Q: What is the target, and where is the site?

A: It is a TusA-related sulfurtransferase from Bacillota, possibly one domain of the protein. An antibody Fv is modelled against a loop, the neighbouring strands and a helical face. Every structure and binding effect described here is computed, not measured.

Q: The target sequence is: MTKQEFLKKIDTDKLNIGEYIIILDKLSDAPLVLGCVYDQGVWNVYETRERGGHFIIKKIDNEDEAFDYFYKIVLSQHNRLNN

The starting Fv is: VH: EVQLVQSGAEVKKPGSSVKVSCKASGYTFNDYQISWVRQAPGQGLEWMGVILTIYDVTNYAQKFQGRVTITADESTSTAYMELSSLRSEDTAVYYCARGDKKVVGLLDYWGQGTLVTVSS VL: NFMLTQPHSVSESPGKTVTISCTRSSGSIDSNFVQWYQQRPGSAPTTVIYEGKYRPSGVPDRFSGSIDSSSNSASLTISGLKTEDEADYYCQSYDYGEYLIVFGGGTKLTVL

A model of the two together, with the target as the first chain:
Amino acid sequence: MTKQEFLKKIDTDKLNIGEYIIILDKLSDAPLVLGCVYDQGVWNVYETRERGGHFIIKKIDNEDEAFDYFYKIVLSQHNRLNN
Amino acid sequence: EVQLVQSGAEVKKPGSSVKVSCKASGYTFNDYQISWVRQAPGQGLEWMGVILTIYDVTNYAQKFQGRVTITADESTSTAYMELSSLRSEDTAVYYCARGDKKVVGLLDYWGQGTLVTVSS
Amino acid sequence: NFMLTQPHSVSESPGKTVTISCTRSSGSIDSNFVQWYQQRPGSAPTTVIYEGKYRPSGVPDRFSGSIDSSSNSASLTISGLKTEDEADYYCQSYDYGEYLIVFGGGTKLTVL
């Protein structure tokens, strides 16, 4: 899915990710971030730790693949919180 | 109490593979990462790779890329490290260690270690 | 990619103070990503310092950590040395660019 399709899907699906926030415009070091951002020629799917600092989960060249993958990351957090 | 209990020592021939297990207890398995670290006799610690257990995602040190496979089974709270194409220089104690969820890079609990001996 | 360089060995008498250095080869050292581990013979490593200066519960306050940005190094200081402190000590950091954990080469502490 594209970035725009991802944003519509997240708004529709109303997934519960607790205190996590989604950031799509930068590699943030703020606590409790899930992100997918184009940086240095590649899409970076990442998270931050509770005390801050980012950890890149996967680098993906294609936007559609990146946001499909990122949706699975968001869904994994949702599933953890609902168990 | 947090515990990481590893499988027993192994003796392997060059060119074979070894798979070491690491059973975790005392915490929610998917809340933490598992790293693998080895130590050759008389040598320092060498980080091999990590699995993000919640996402089933791995990252490997470049030296081991293509030879190491790290997996996890949430249903048994067990991580595995497989090293293929073994050589004599792969003789080492292999540790699993839990990556802290708060402190980046901290390995806060370690398994007892598994000696793998590669002999011709 | 960066390396962490430690002295191979240090020695000091009981009751004295020792400092073990850990120098980062490239990029600035950041206390938020520096850990120190103690390893006794035949045992797994244990954490003695995290985030450059904090002690886990159960670690004596005679263990302390510091950062010197001018030399791009971290230091582990052990005061009031005891014979039980004789061990190998490793510094460790995290490489954002490579998403890797990096260990120093280790330091053998002998308490004479």
């Amino acid at each position: 899915m594209t970035k725009q399709e991802f944003l519509k899907k997240i708004d529709t699906d109303k997934l519960n990710i607790g205190e996590y926030i989604i950031i799509l415009d930068k590699l943030s070091d703020a606590p409790l971030v899930l992100g997918c951002v184009y940086d240095q020629g590649v899409w970076n799917v990442y998270e931050t730790r509770e005390r801050g600092g980012h950890f890149i989960i996967k680098k993906i060249d294609n936007e559609d693949e990146a946001f499909d993958y990122f949706y699975k990351i968001v869904l994994s957090q949702h599933n953890r919180l609902n168990n | 109490e947090v515990q990481l209990v590893q499988s027993g020592a192994e003796v392997k021939k060059p060119g074979s593979s070894v798979k070491v297990s690491c059973k975790a207890s005392g915490y929610t398995f998917n809340d933490y990462q598992i790293s693998w670290v080895r130590q050759a006799p008389g040598q320092g610690l060498e980080w091999m790779g990590v699995i993000l257990t919640i996402y089933d995602v791995t990252n490997y040190a470049q030296k081991f890329q293509g030879r190491v496979t790290i997996t996890a089974d949430e249903s048994t709270s067990t991580a595995y490290m497989e090293l293929s194409s073994l050589r004599s220089e792969d003789t080492a104690v292999y540790y699993c260690a839990r990556g802290d969820k708060k402190v980046v890079g901290l390995l806060d609990y370690w398994g007892q270690g598994t000696l793998v001996t590669v002999s011709s | 990619n960066f390396m962490l360089t430690q002295p191979h060995s240090v020695s000091e008498s009981p009751g004295k103070t020792v400092t073990i250095s850990c120098t980062r080869s490239s990029g600035s050292i950041d206390s938020n990503f520096v850990q120190w581990y103690q390893q006794r013979p035949g045992s797994a490593p244990t954490t003695v310092i995290y985030e450059g200066k904090y002690r886990p519960s159960g670690v004596p306050d005679r263990f302390s950590g510091s950062i010197d940005s001018s030399s791009n190094s971290a230091s582990l200081t052990i005061s009031g040395l005891k014979t039980e402190d004789e061990a190998d000590y490793y510094c460790q950091s995290y490489d954002y660019g490579e998403y890797l954990i990096v260990f120093g080469g280790g330091t053998k502490l002998t308490v004479l």

How are residues named?

A: H: and L: mark the heavy and light chains, and target residues have no prefix. Numbering is sequential along each chain. Each round is compared with the parent sequence, the best design so far.

Q: In CDR-H2, H:Y55 hydrogen-bonds to E47 and Q77 and lies against I57, I73 and S76. H:Y55F would impair recognition. True?

A: True, predicted recognition is impaired. No reliable pose emerges, but phenylalanine lacks the hydroxyl, so lost hydrogen bonds are a likely cause.

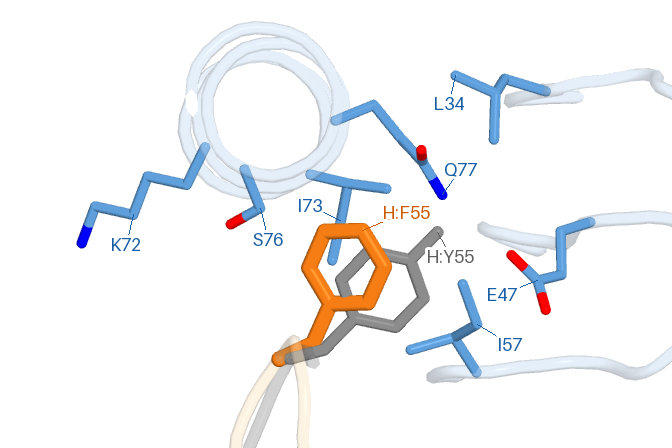
H:Y55F laid onto the earlier pose, with the old side chain gray, the new one orange and target residues, including E47, I57 and Q77, blue. Each close-up shows one of several predicted models, with close polar atoms joined by dashes; only those that persist from model to model count as bonds in the text.

Q: H:D100 in CDR-H3 has no steady target contact. Does H:D100W favour or disfavour complex formation?

A: Formation is predicted to be disfavoured. The variant's placement is uncertain, and the contacts do not explain the loss.

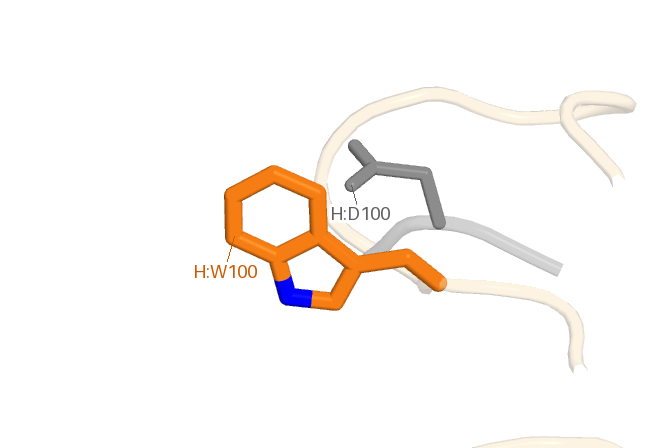
H:D100W, with no target residue close enough to draw.

Q: Nearby, H:V103 grazes R51. Is it correct that H:V103I outperforms the parent sequence?

A: Correct; predicted binding improves, and the mutation is carried forward. The larger isoleucine also only grazes R51, leaving the gain unexplained.

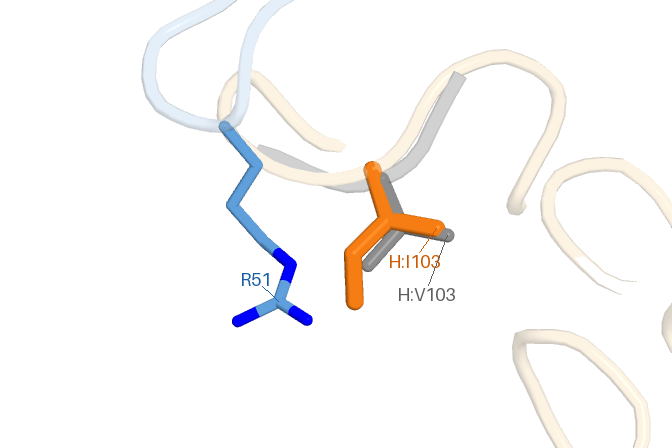
H:V103I beside R51.

Q: H:K102 rests against E50 and R51, with a backbone hydrogen bond to R51. Would H:K102Y impair recognition?

A: Yes, predicted recognition falls sharply, and no dependable pose is found. This parent's CDR-H3 may have trouble accommodating the ring.

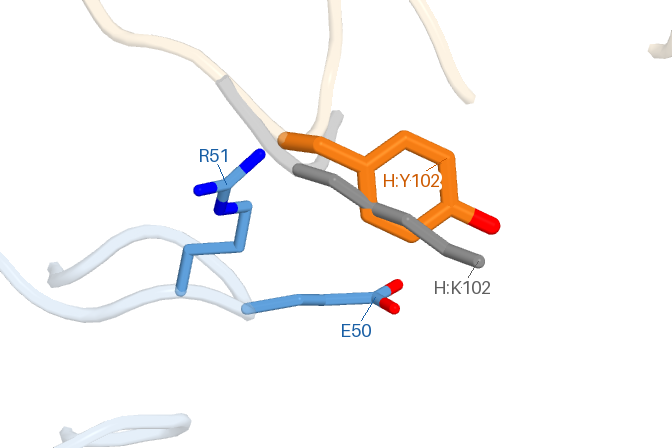
H:K102Y beside E50 and R51.

Q: H:Y55 still bonds to E47 and Q77. With H:I103 present, is complex formation favoured or disfavoured by H:Y55F?

A: Strongly disfavoured in the prediction, again without a reliable pose. The ring alone seems insufficient for this partly polar patch.

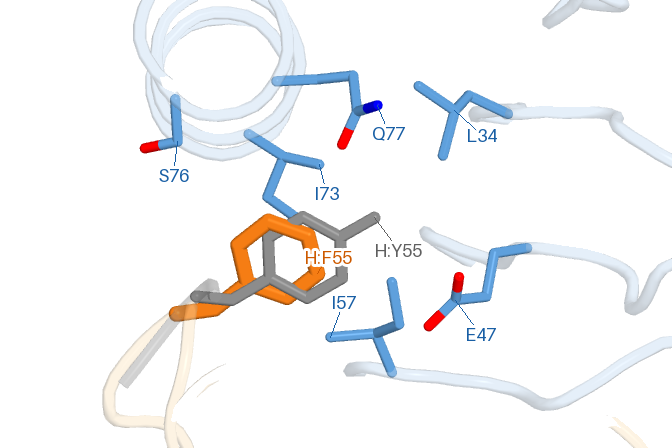
H:Y55F among E47, I57, I73 and Q77.

Q: In CDR-L3, L:Y96 lies against G53 and H54. Does L:Y96S outperform the parent sequence?

A: It does, by a large predicted margin, and becomes the parent. Serine touches H54 and hydrogen-bonds to its backbone. H:V104 gains contact with F55 and L:F33 with R51, while H:K102 stops packing against R51. Removing the ring probably lets the loops settle closer.

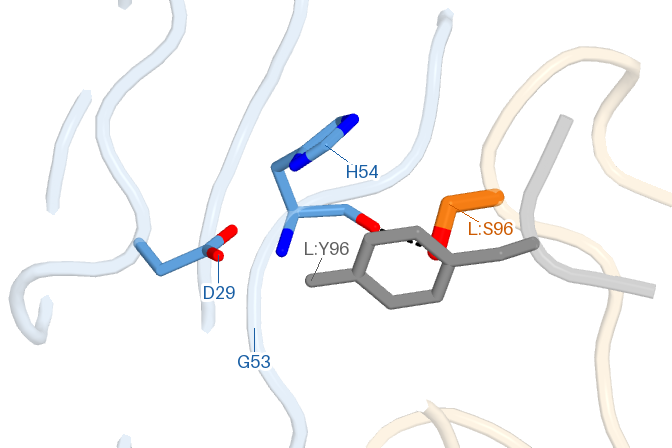
L:Y96S near D29, G53 and H54.

Q: L:Y94 just brushes H54. L:Y94N would impair recognition. True?

A: True, modelled recognition is impaired. Asparagine finds no steady contact. L:G97 gains a backbone hydrogen bond with I56 and L:Y99 a bond to E47, but L:E51 loses its packing against R51 and L:S96 its bond to H54. The ring may help position CDR-L3.

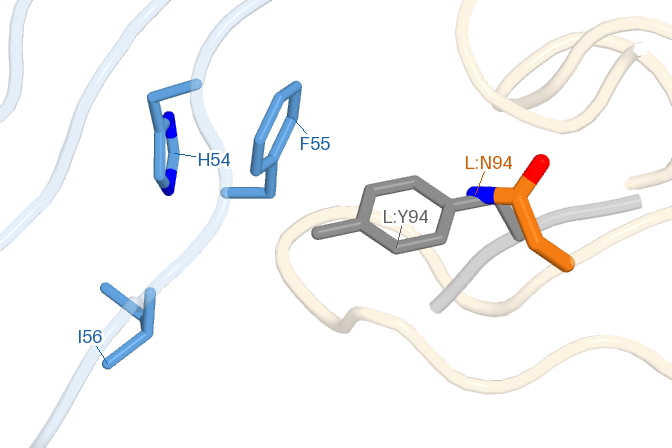
L:Y94N near H54, F55 and I56.

Q: L:S96 touches H54 and bonds to its backbone. Does L:S96W favour or disfavour the complex?

A: The modelled complex is strongly disfavoured. Tryptophan touches H54 without the hydrogen bond. H:Y55 loses packing against Q77, and R51 loses its backbone bond with H:K102 and its contact with H:I103. A bulky ring here seems to disturb even the heavy chain's fit.

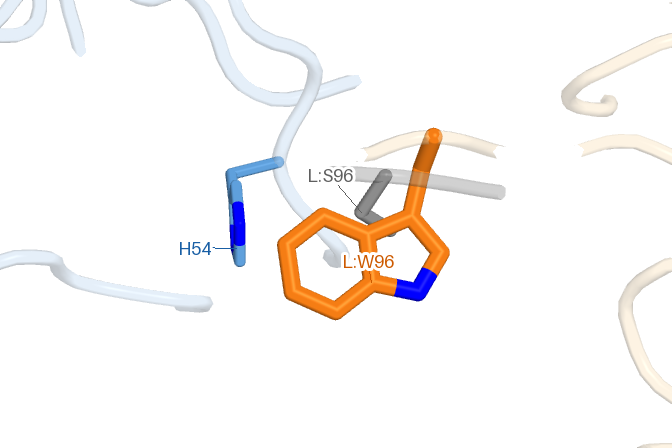
L:S96W beside H54.

Q: Back at L:Y94, with its light touch on H54, is it correct that L:Y94W outperforms the parent sequence?

A: Incorrect; predicted performance is on par, and tyrosine stays. Tryptophan rests against G52, suggesting that another aromatic ring can serve.

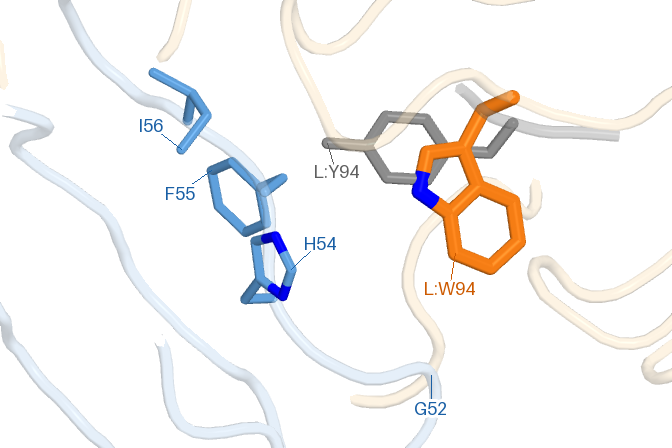
L:Y94W near G52, H54 and F55.

Q: In CDR-H1, H:Q33 now only grazes R49. Would H:Q33D impair recognition?

A: No, predicted recognition improves, and the mutation is kept. Aspartate forms a salt bridge with R49, although H:V57 loses contact with I57. A negative charge probably suits this arginine better than a neutral amide does.

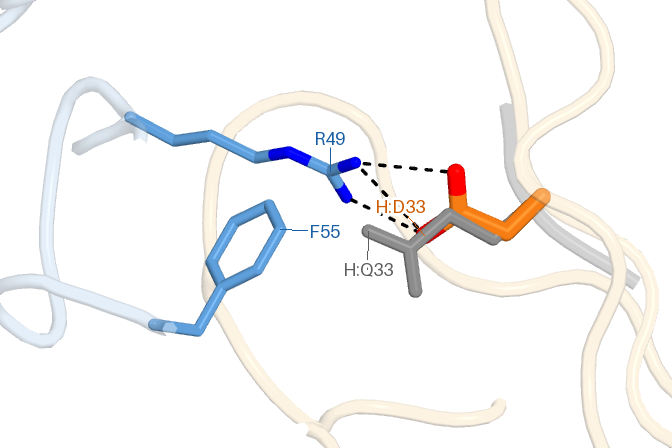
H:Q33D near R49 and F55.

Q: L:Y99 in CDR-L3 leans on F55. Is complex formation favoured or disfavoured by L:Y99W?

A: Neither, as predicted, so the parent stands. Tryptophan also leans on F55, and its extra surface apparently adds little.

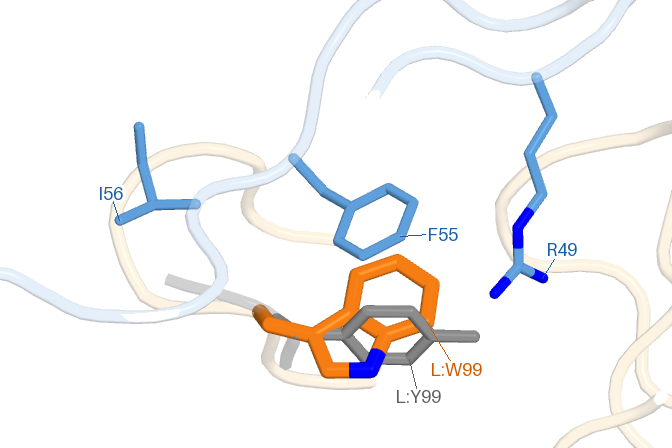
L:Y99W near R49, F55 and I56.

Q: H:D33 has its salt bridge with R49. Does H:D33L outperform the parent sequence?

A: No, it is predicted to underperform. Leucine scarcely reaches R49. H:V57 regains I57, and a backbone hydrogen bond to R49 passes from H:D100 to H:K101. Losing the charge pair is the likely cost.

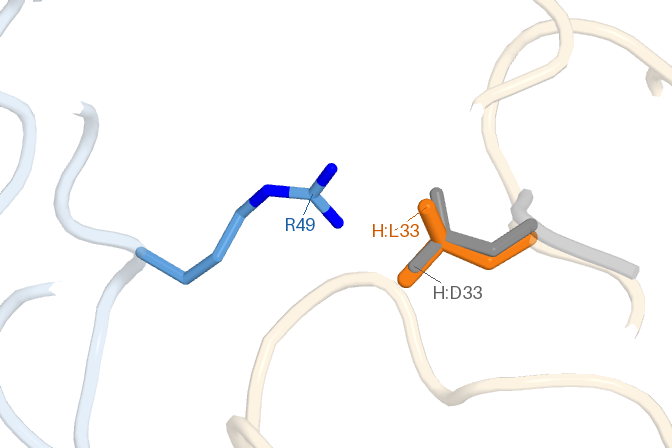
H:D33L beside R49.

Q: H:D100 now bonds to R49 through its own backbone. H:D100E would impair recognition. True?

A: Not true; computed recognition stays steady, and aspartate remains. Glutamate only brushes R49, so that bond seems dispensable. The loop may accept a similar acid more easily than tryptophan.

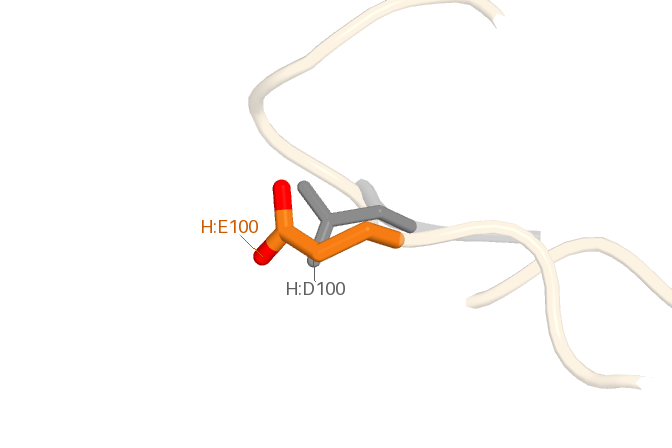
H:D100E, with no target residue near enough to show.

Q: H:K101 makes only glancing contact with R49. Does H:K101E favour or disfavour the complex?

A: Neither; predicted formation is about the same, and lysine stays. Glutamate's contact is equally slight, with no salt bridge, which may be why reversing the charge matters little.

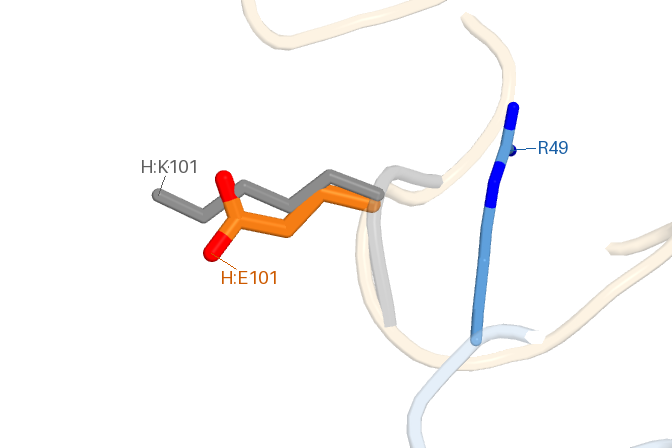
H:K101E beside R49.

Q: L:S96 touches H54 and now bonds to the backbones of both H54 and I56. Is it correct that L:S96R outperforms the parent sequence?

A: Incorrect; predicted binding is on par, and serine is retained. Arginine trades those contacts for a salt bridge with D29, and L:G97 gains a backbone bond with H54. H:L52 shifts from I57 to F55 and H:V57 regains I57, while H:D100 loses its bond to R49 and H:V104 its contact with G52. Unlike the rigid rings, flexible arginine seems able to compensate.

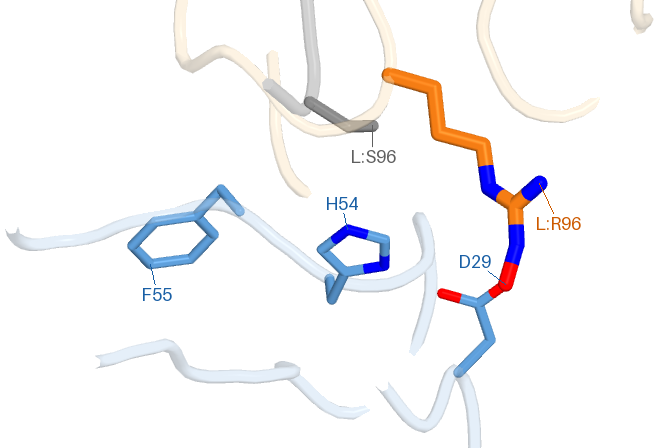
L:S96R near D29, H54 and F55.

Q: H:K102 now touches E50 and pairs backbone to backbone with E50 and R51. Would H:K102Y impair recognition in this parent?

A: No, predicted recognition holds steady, and lysine stays. Tyrosine keeps all those contacts. Given its earlier large penalty, the mutations kept since then may have steadied the loop.

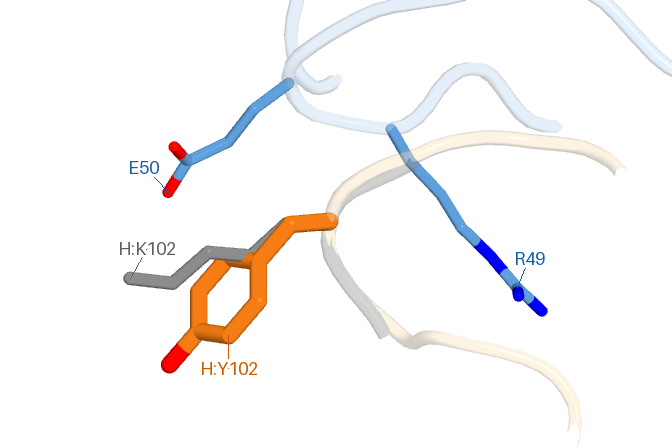
H:K102Y near R49 and E50.

Q: L:Y94 now hydrogen-bonds to the backbone of G52. Is complex formation favoured or disfavoured by L:Y94H?

A: Neither, in the prediction, so tyrosine remains. Histidine grazes G52, L:S96 loses its bond and packing with H54, and H:V57 regains I57. With histidine and tryptophan tolerated but asparagine penalised, a ring probably matters more than the hydroxyl.

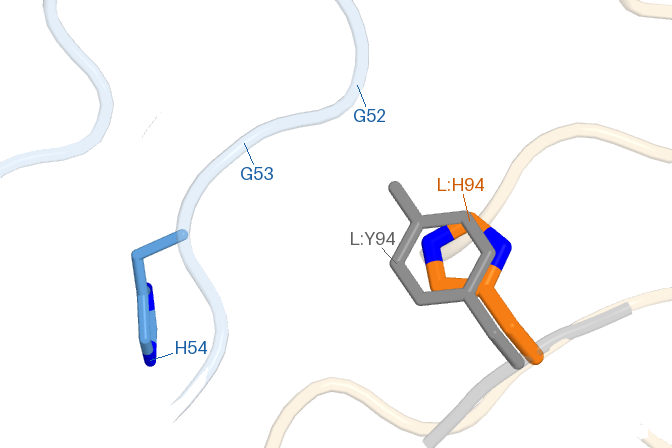
L:Y94H near G52, G53 and H54.

Q: Which design ranks highest overall?

A: H:Q33D+H:V103I+L:Y96S, which has a confidently modelled interface and is predicted to bind far better than the start. Its sequence is: VH: EVQLVQSGAEVKKPGSSVKVSCKASGYTFNDYDISWVRQAPGQGLEWMGVILTIYDVTNYAQKFQGRVTITADESTSTAYMELSSLRSEDTAVYYCARGDKKIVGLLDYWGQGTLVTVSS VL: NFMLTQPHSVSESPGKTVTISCTRSSGSIDSNFVQWYQQRPGSAPTTVIYEGKYRPSGVPDRFSGSIDSSSNSASLTISGLKTEDEADYYCQSYDSGEYLIVFGGGTKLTVL

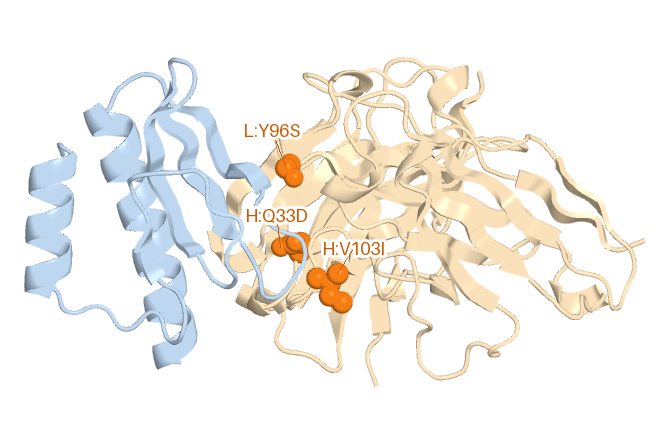
The final complex, with the target pale blue, the binder pale orange and the side chains changed from the start as orange spheres.

Q: What does this target want from a binder?

A: The predictions favour aspartate at H:33 to pair with R49, and tyrosine at H:55, whose ring meets I57 and I73 while its hydroxyl can reach E47 and Q77. They favour a small serine at L:96 against H54, with arginine on par, isoleucine over valine at H:103, and an aromatic ring at L:94. Either tyrosine or tryptophan at L:99 can cover F55.

The modelled interface also includes CDR-H3 backbone bonds along R49, E50 and R51, and salt bridges from H:D31 to R80 and L:E51 to R51, though neither of those acids is varied here.

The predictions argue against phenylalanine at H:55, bulky aromatics at L:96, asparagine at L:94 and losing the charge at H:33. Tryptophan at H:100 is disfavoured in the starting design, and tolerance of tyrosine at H:102 depends on the surrounding sequence.